Side-chain swaps in a minibinder against a DinB family protein

A tryptophan stands out at this site on a DinB family protein from Acidobacteriota, sharing the surface with threonines, a leucine and both acidic and basic side chains. The binder is a helical miniprotein of 87 residues. All structures and binding outcomes here come from computational prediction, with nothing measured.

Target sequence: MNKLIFAFNEQFTRLHARSVALIQAIPGEKLYWQPRQSSGAFPVYSCGEHLLRSAAAVEQTFGGITTNLWDDPFEWTLPETLSTPESVAEYLNEVEATRQRGFTRFQSDEDLMKEFAAPSGKMRLLCALLLETLDRAAHHQGRAFATFILFSDTRLPGI

Starting binder: SSQELKRELDEVADELGFIEQHLVNRVREIILSGKPSARAKLEEKEEVQLRRAQETIEDPEERERAKEALRAFFDFAFEKLEEAQAQ

Structure prediction before any mutation:
Amino acid sequence: MNKLIFAFNEQFTRLHARSVALIQAIPGEKLYWQPRQSSGAFPVYSCGEHLLRSAAAVEQTFGGITTNLWDDPFEWTLPETLSTPESVAEYLNEVEATRQRGFTRFQSDEDLMKEFAAPSGKMRLLCALLLETLDRAAHHQGRAFATFILFSDTRLPGI
Amino acid sequence: SSQELKRELDEVADELGFIEQHLVNRVREIILSGKPSARAKLEEKEEVQLRRAQETIEDPEERERAKEALRAFFDFAFEKLEEAQAQ
Repeated sequence: MNKLIFAFNEQFTRLHARSVALIQAIPGEKLYWQPRQSSGAFPVYSCGEHLLRSAAAVEQTFGGITTNLWDDPFEWTLPETLSTPESVAEYLNEVEATRQRGFTRFQSDEDLMKEFAAPSGKMRLLCALLLETLDRAAHHQGRAFATFILFSDTRLPGI
Repeated sequence: SSQELKRELDEVADELGFIEQHLVNRVREIILSGKPSARAKLEEKEEVQLRRAQETIEDPEERERAKEALRAFFDFAFEKLEEAQAQ
């Protein structure tokens, strides 16, 4: 019985659904709106930037699991290349597809308890990587939602 | 354009087989990045993918077909990188 795989899959599925709901509600002109100018010491990001960072955390993990591509995809997924809510939504969907393919590699809960060789050369527990991935992705998603409420009264689904 | 490049890369990847969607997306983003490191990054990705195919595909005929497909895909990607940098 694969209760851990089910629980992680449910959380990643819900995470994706919340991001899709948000991107569908953002007007194009607000996609990269920043609530204030960054001062240099602490970056201030827009909804779009947070959504991209959220999705990139998921893509990094599952790109690594599926294709051994462990680099930070946000390094290459820049706002100027994803300039509309529609193109961001397409990226979110492609990342979720990669995540789902990664989950087909897990045959039992014991697979999540195994270690893998990270790019750093350090052995890491796979379920710890999944927890870290959810933590990083949800952190940015929450900041995207917090930024969204600064310019919209639209009610979005809760966590 | 970004959507045209995506369509071209998707079409080539679908025709060749063995090319996962995540790899296509990564290659597209590298090509569009405008970064001076883009060529080196594509070369790194090709090396990783060829090594993975060599190490994980048991059937020798399938393994060589996968490596051939990967080389062809990256040859196309380098061509598109040159086009993007010339603009």

The binder uses mainly its second and third helices, which meet the target's W76 and the stretch from T67 to D71. Each round is made from, and compared with, the best design so far, called the parent sequence.

1. Variant N25→D/K45→I has lower predicted affinity than the parent sequence. Binder N25, in helix 2, only grazes target E94, while K45, in helix 3, rests on target L69 and forms a salt bridge with D71. The variant cannot be placed reliably. Adding an acid and removing a base near acidic target residues may hurt, but the two effects cannot be separated. Neither swap is kept.

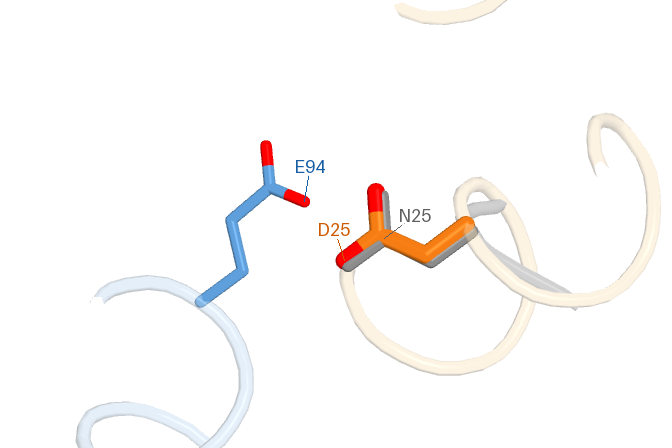
N25→D laid onto the parent's pose near target E94, with the old side chain gray, the new one orange and the target's residues blue. The close-ups each come from a single predicted structure, whose polar contacts are dashed; only those that persist from model to model count as bonds in the text.

2. For R52→F, the predicted outcome is a large gain of affinity. This helix 3 arginine lies against target T67, with its positive charge near target R105. Phenylalanine is neutral and covers target T66, T67 and N68. Relief of charge repulsion is a likely explanation, though this round alone cannot distinguish it from better packing. F52 is carried forward.

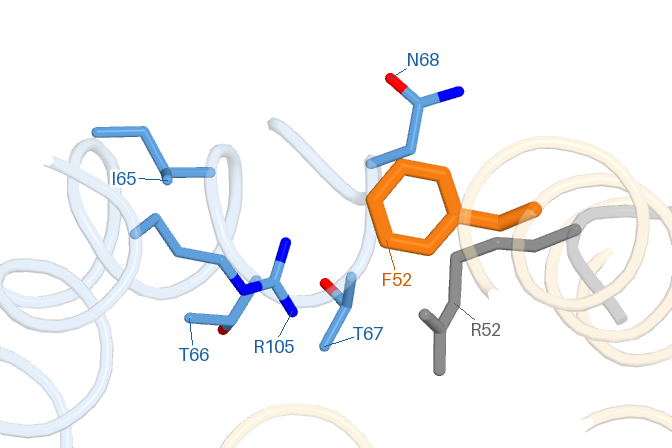
R52→F with target T66, T67, N68 and R105.

3. If S2→P/E20→P goes ahead, the parent sequence is expected to remain the better binder by far. Binder position 2, in helix 1, makes no lasting contact either way. The binder's loop residue E20 touches target T66 and T67 and pairs with R101, whereas proline keeps only T67, and the binder shifts. The lost salt bridge and a constrained backbone are plausible causes, although neither swap is tested alone. Both are dropped.

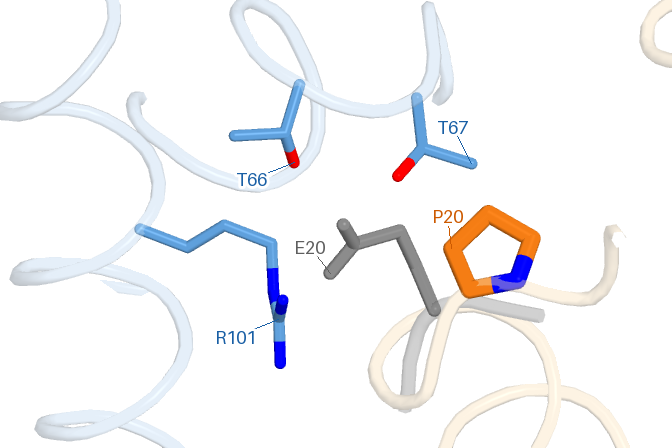
E20→P with target T66, T67 and R101.

4. The V48→W variant shows reduced binding in the prediction. Valine in helix 3 sits against target L69, but tryptophan finds no consistent target contact, and binder H22 loses a hydrogen bond to target E59. The indole may be too large for the space that valine fills. V48 stays.

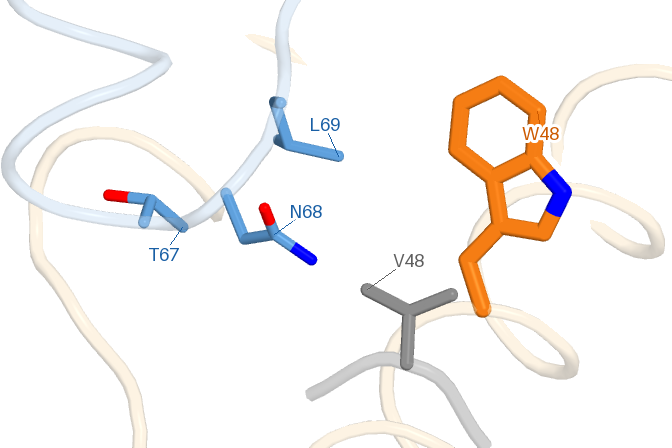
V48→W with target T67, N68 and L69.

5. Against the target, the Q49→F form is predicted to perform far worse than the parent sequence. This helix 3 glutamine hydrogen-bonds to the backbone of target T67, which a phenyl ring cannot do. No dependable binding arrangement emerges for the variant, suggesting that the bond helps position the binder. Q49 is retained.

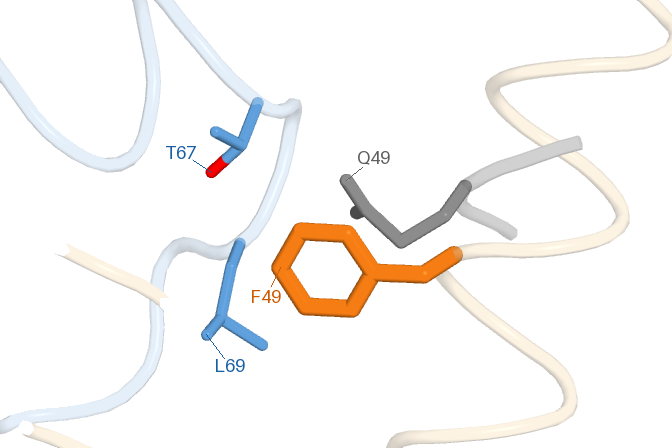
Q49→F with target T67 and L69.

6. What E29→K does to predicted binding is improve it. In the parent sequence this helix 2 glutamate leans on target W76, and in the starting design it lies near another acid, target E59. Lysine forms a salt bridge with E59, so the gain probably reflects a better match of charges. K29 joins F52 in the parent sequence.

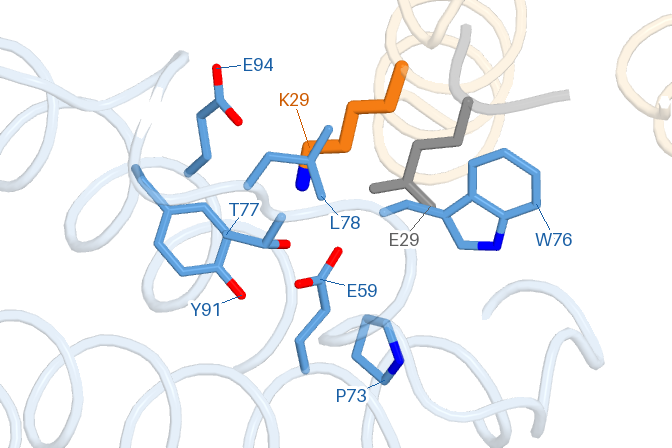
E29→K with target E59, W76, Y91 and E94.

7. Variant L23→K has far lower predicted affinity than the parent sequence. The leucine, in helix 2, only brushes target T67 and L69, and the variant has no reliable placement, so direct contacts explain little. Leucine may support the binder's own packing, in a spot too sheltered for a charge. The swap is discarded.

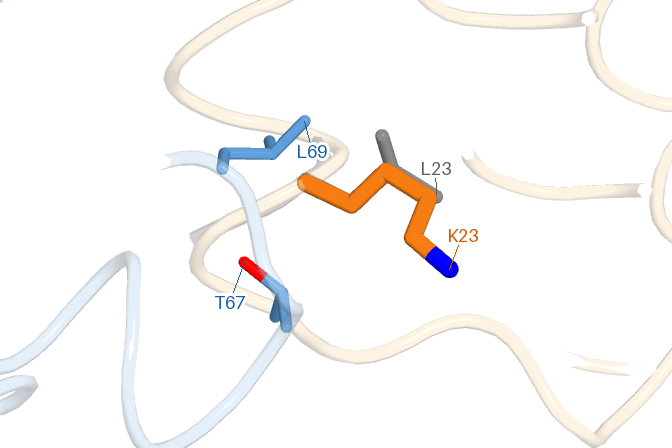
L23→K with target T67 and L69.

8. For R26→E/I30→L, the computed outcome is a loss of affinity. Binder R26, in helix 2, pairs with target D71 and lies along L69, P73 and W76. Glutamate keeps only the L69 packing and brings a negative charge close to D71. One turn along, leucine loses the contact that I30 makes with target W76. Repulsion seems a likely contributor, but either swap could matter, and neither is kept.

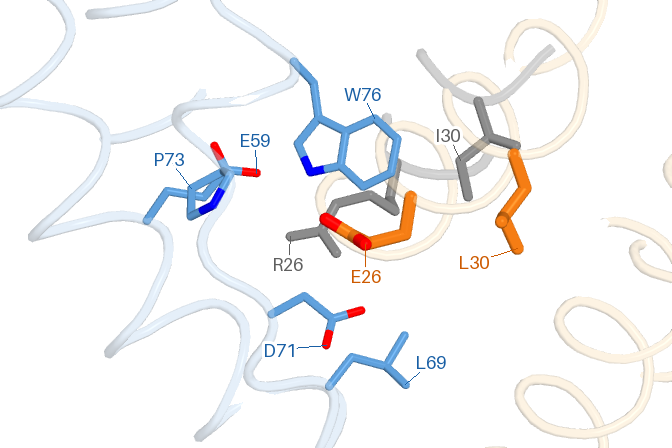
R26→E/I30→L with target L69, D71, P73 and W76.

9. If K29→R/F52→W goes ahead, the parent sequence is expected to be outperformed. Arginine keeps the lysine's salt bridge to target E59, adds one to E94 and rests against Y91, as its broad guanidinium group is well suited to do. Tryptophan touches target T66 as well as T67 and N68, which phenylalanine contacts in this parent. The gain belongs to the pair, and both swaps are carried forward.

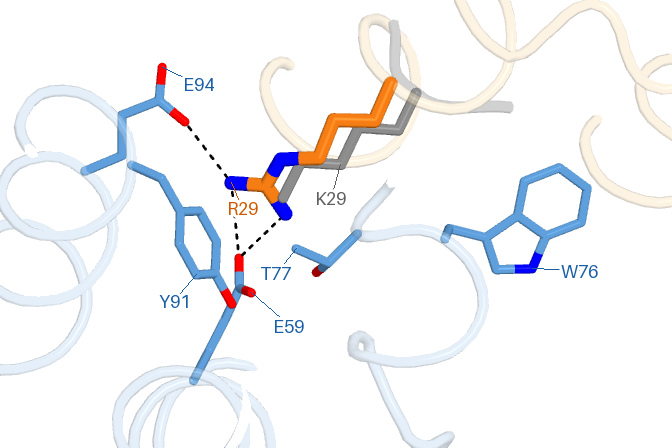
K29→R with target E59, Y91 and E94.

10. The K45→T variant shows essentially unchanged binding in the prediction. Threonine preserves the helix 3 contact with target L69 but gives up the salt bridge to D71. That bridge looks dispensable, perhaps because binder R26 and K41 also pair with D71. The parent sequence keeps K45.

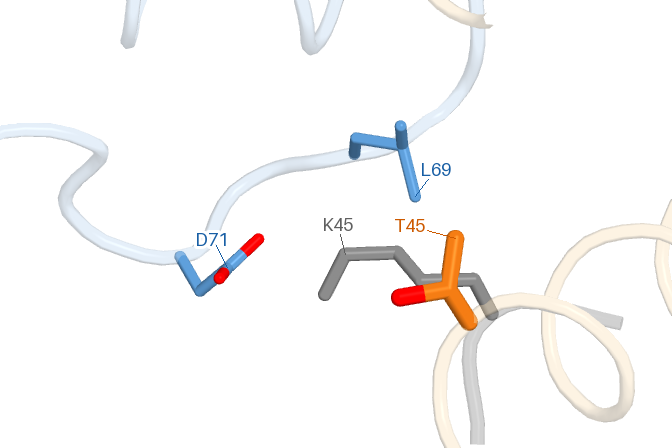
K45→T with target L69 and D71.

11. Against the target, the L23→K form, now made alongside R29 and W52, is predicted to perform far worse than the parent sequence. Leucine lightly touches target T67 and L69, while lysine only skims T67, and binder V48 loses its contact with target L69. As in round 7, a charge here may disturb the surrounding nonpolar packing. L23 stays.

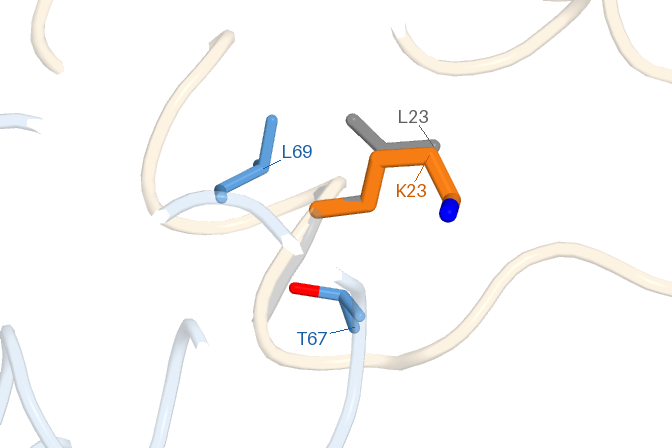
L23→K with target T67 and L69.

12. What I30→Y does to modelled binding is essentially nothing. Both side chains reach from helix 2 to target W76. Binder R26 gains contact with target L69 and a hydrogen bond to the backbone of D71, without evident benefit. An aromatic ring appears to serve about as well as isoleucine, and I30 remains.

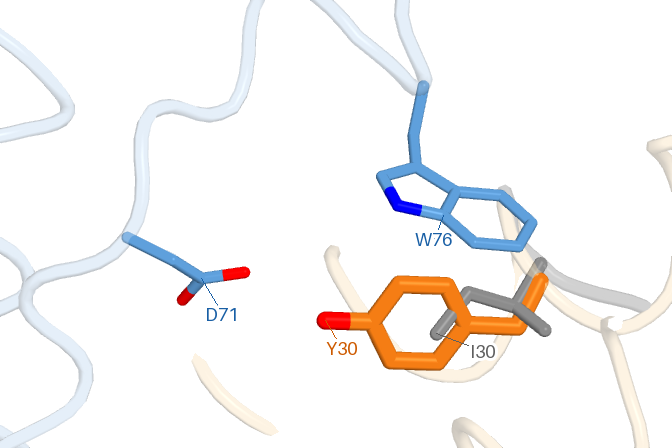
I30→Y with target D71 and W76.

13. Variant W52→S has a predicted affinity similar to that of the parent sequence. Tryptophan spans target T66, T67 and N68, whereas serine touches only N68 and hydrogen-bonds to it. A large ring thus seems optional. The new bond may compensate for lost packing, and the gain in round 2 may owe most to removing arginine. W52 is retained.

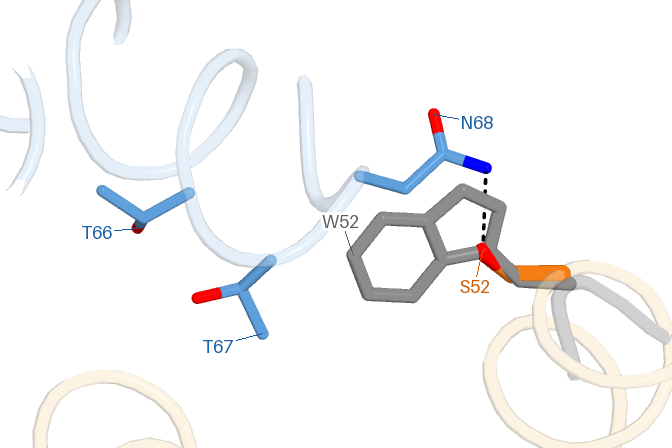
W52→S with target T66, T67 and N68.

14. For Q3→S, the predicted outcome is no real change in affinity. This helix 1 glutamine has only a glancing contact with target E90, and serine makes no persistent one. There is apparently little to lose at this peripheral position, and the parent sequence stands.

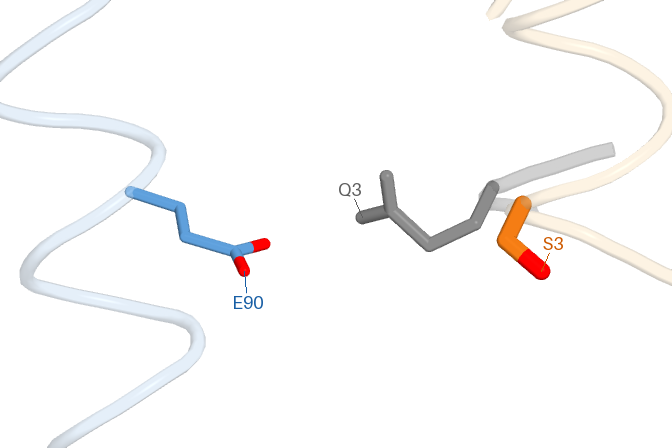
Q3→S with target E90.

15. If Q49→W goes ahead, the parent sequence is expected to be much the better binder. Tryptophan lies against target T67 and L69, but the hydrogen bond to the T67 backbone disappears, and binder W52 loses its own contact with that threonine. Together with round 5, this suggests that aromatic bulk cannot replace the glutamine's polar contact. The swap is dropped.

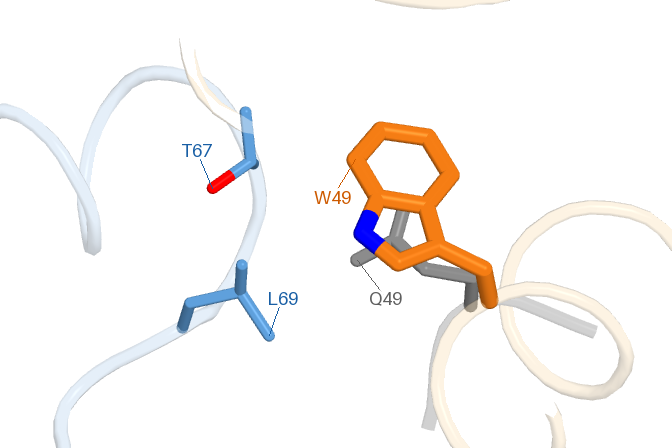
Q49→W with target T67 and L69.

16. The L23→H variant shows sharply reduced binding in the prediction. Histidine settles against target L69, which leucine only grazes, but binder V48 loses its hold on that residue, as in round 11. Histidine and lysine are both more polar than leucine and shaped differently, so both may upset the same local packing. L23 is kept.

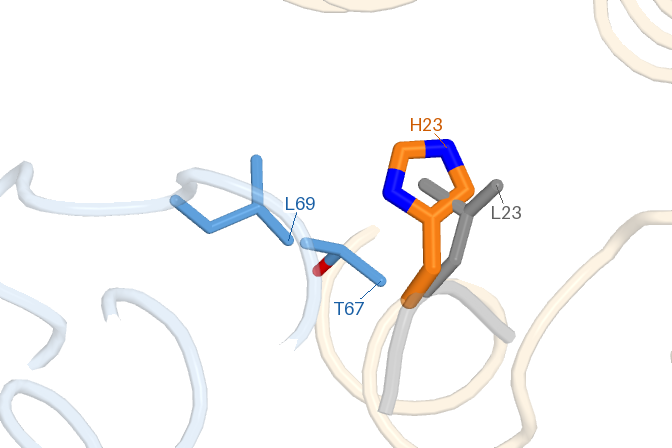
L23→H with target T67 and L69.

The best design overall is the one from round 9. It differs from the start by E29→R/R52→W and is predicted to bind far better.

Final binder: SSQELKRELDEVADELGFIEQHLVNRVRRIILSGKPSARAKLEEKEEVQLRWAQETIEDPEERERAKEALRAFFDFAFEKLEEAQAQ

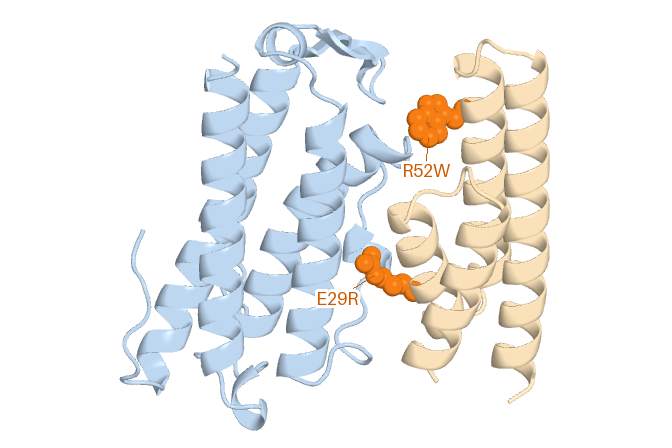
The final complex, with the target pale blue, the binder pale orange and the side chains changed by E29→R/R52→W as orange spheres.

The predictions favor a binder whose charges complement each part of this site. Toward the target's acids, that means a base at binder position 29 for E59, with arginine also reaching E94, and R26 opposite D71. Toward target R101 and R105, it means keeping binder E20 and avoiding arginine at position 52, where phenylalanine, tryptophan and serine are all accommodated. The evidence for E20 and R26 comes only from paired swaps.

Around target T67 and L69, the predictions favor nonpolar leucine at binder position 23, compact valine at 48 and hydrogen-bonding glutamine at 49. Isoleucine or tyrosine at binder position 30 suits target W76, and positions 3 and 45 tolerate small polar replacements. Binder H22, R28, S33, K35 and K41 also line the modelled interface, but their preferences are untested. The swaps most clearly disfavored in the binder are lysine or histidine at 23 and bulky aromatics at 48 or 49.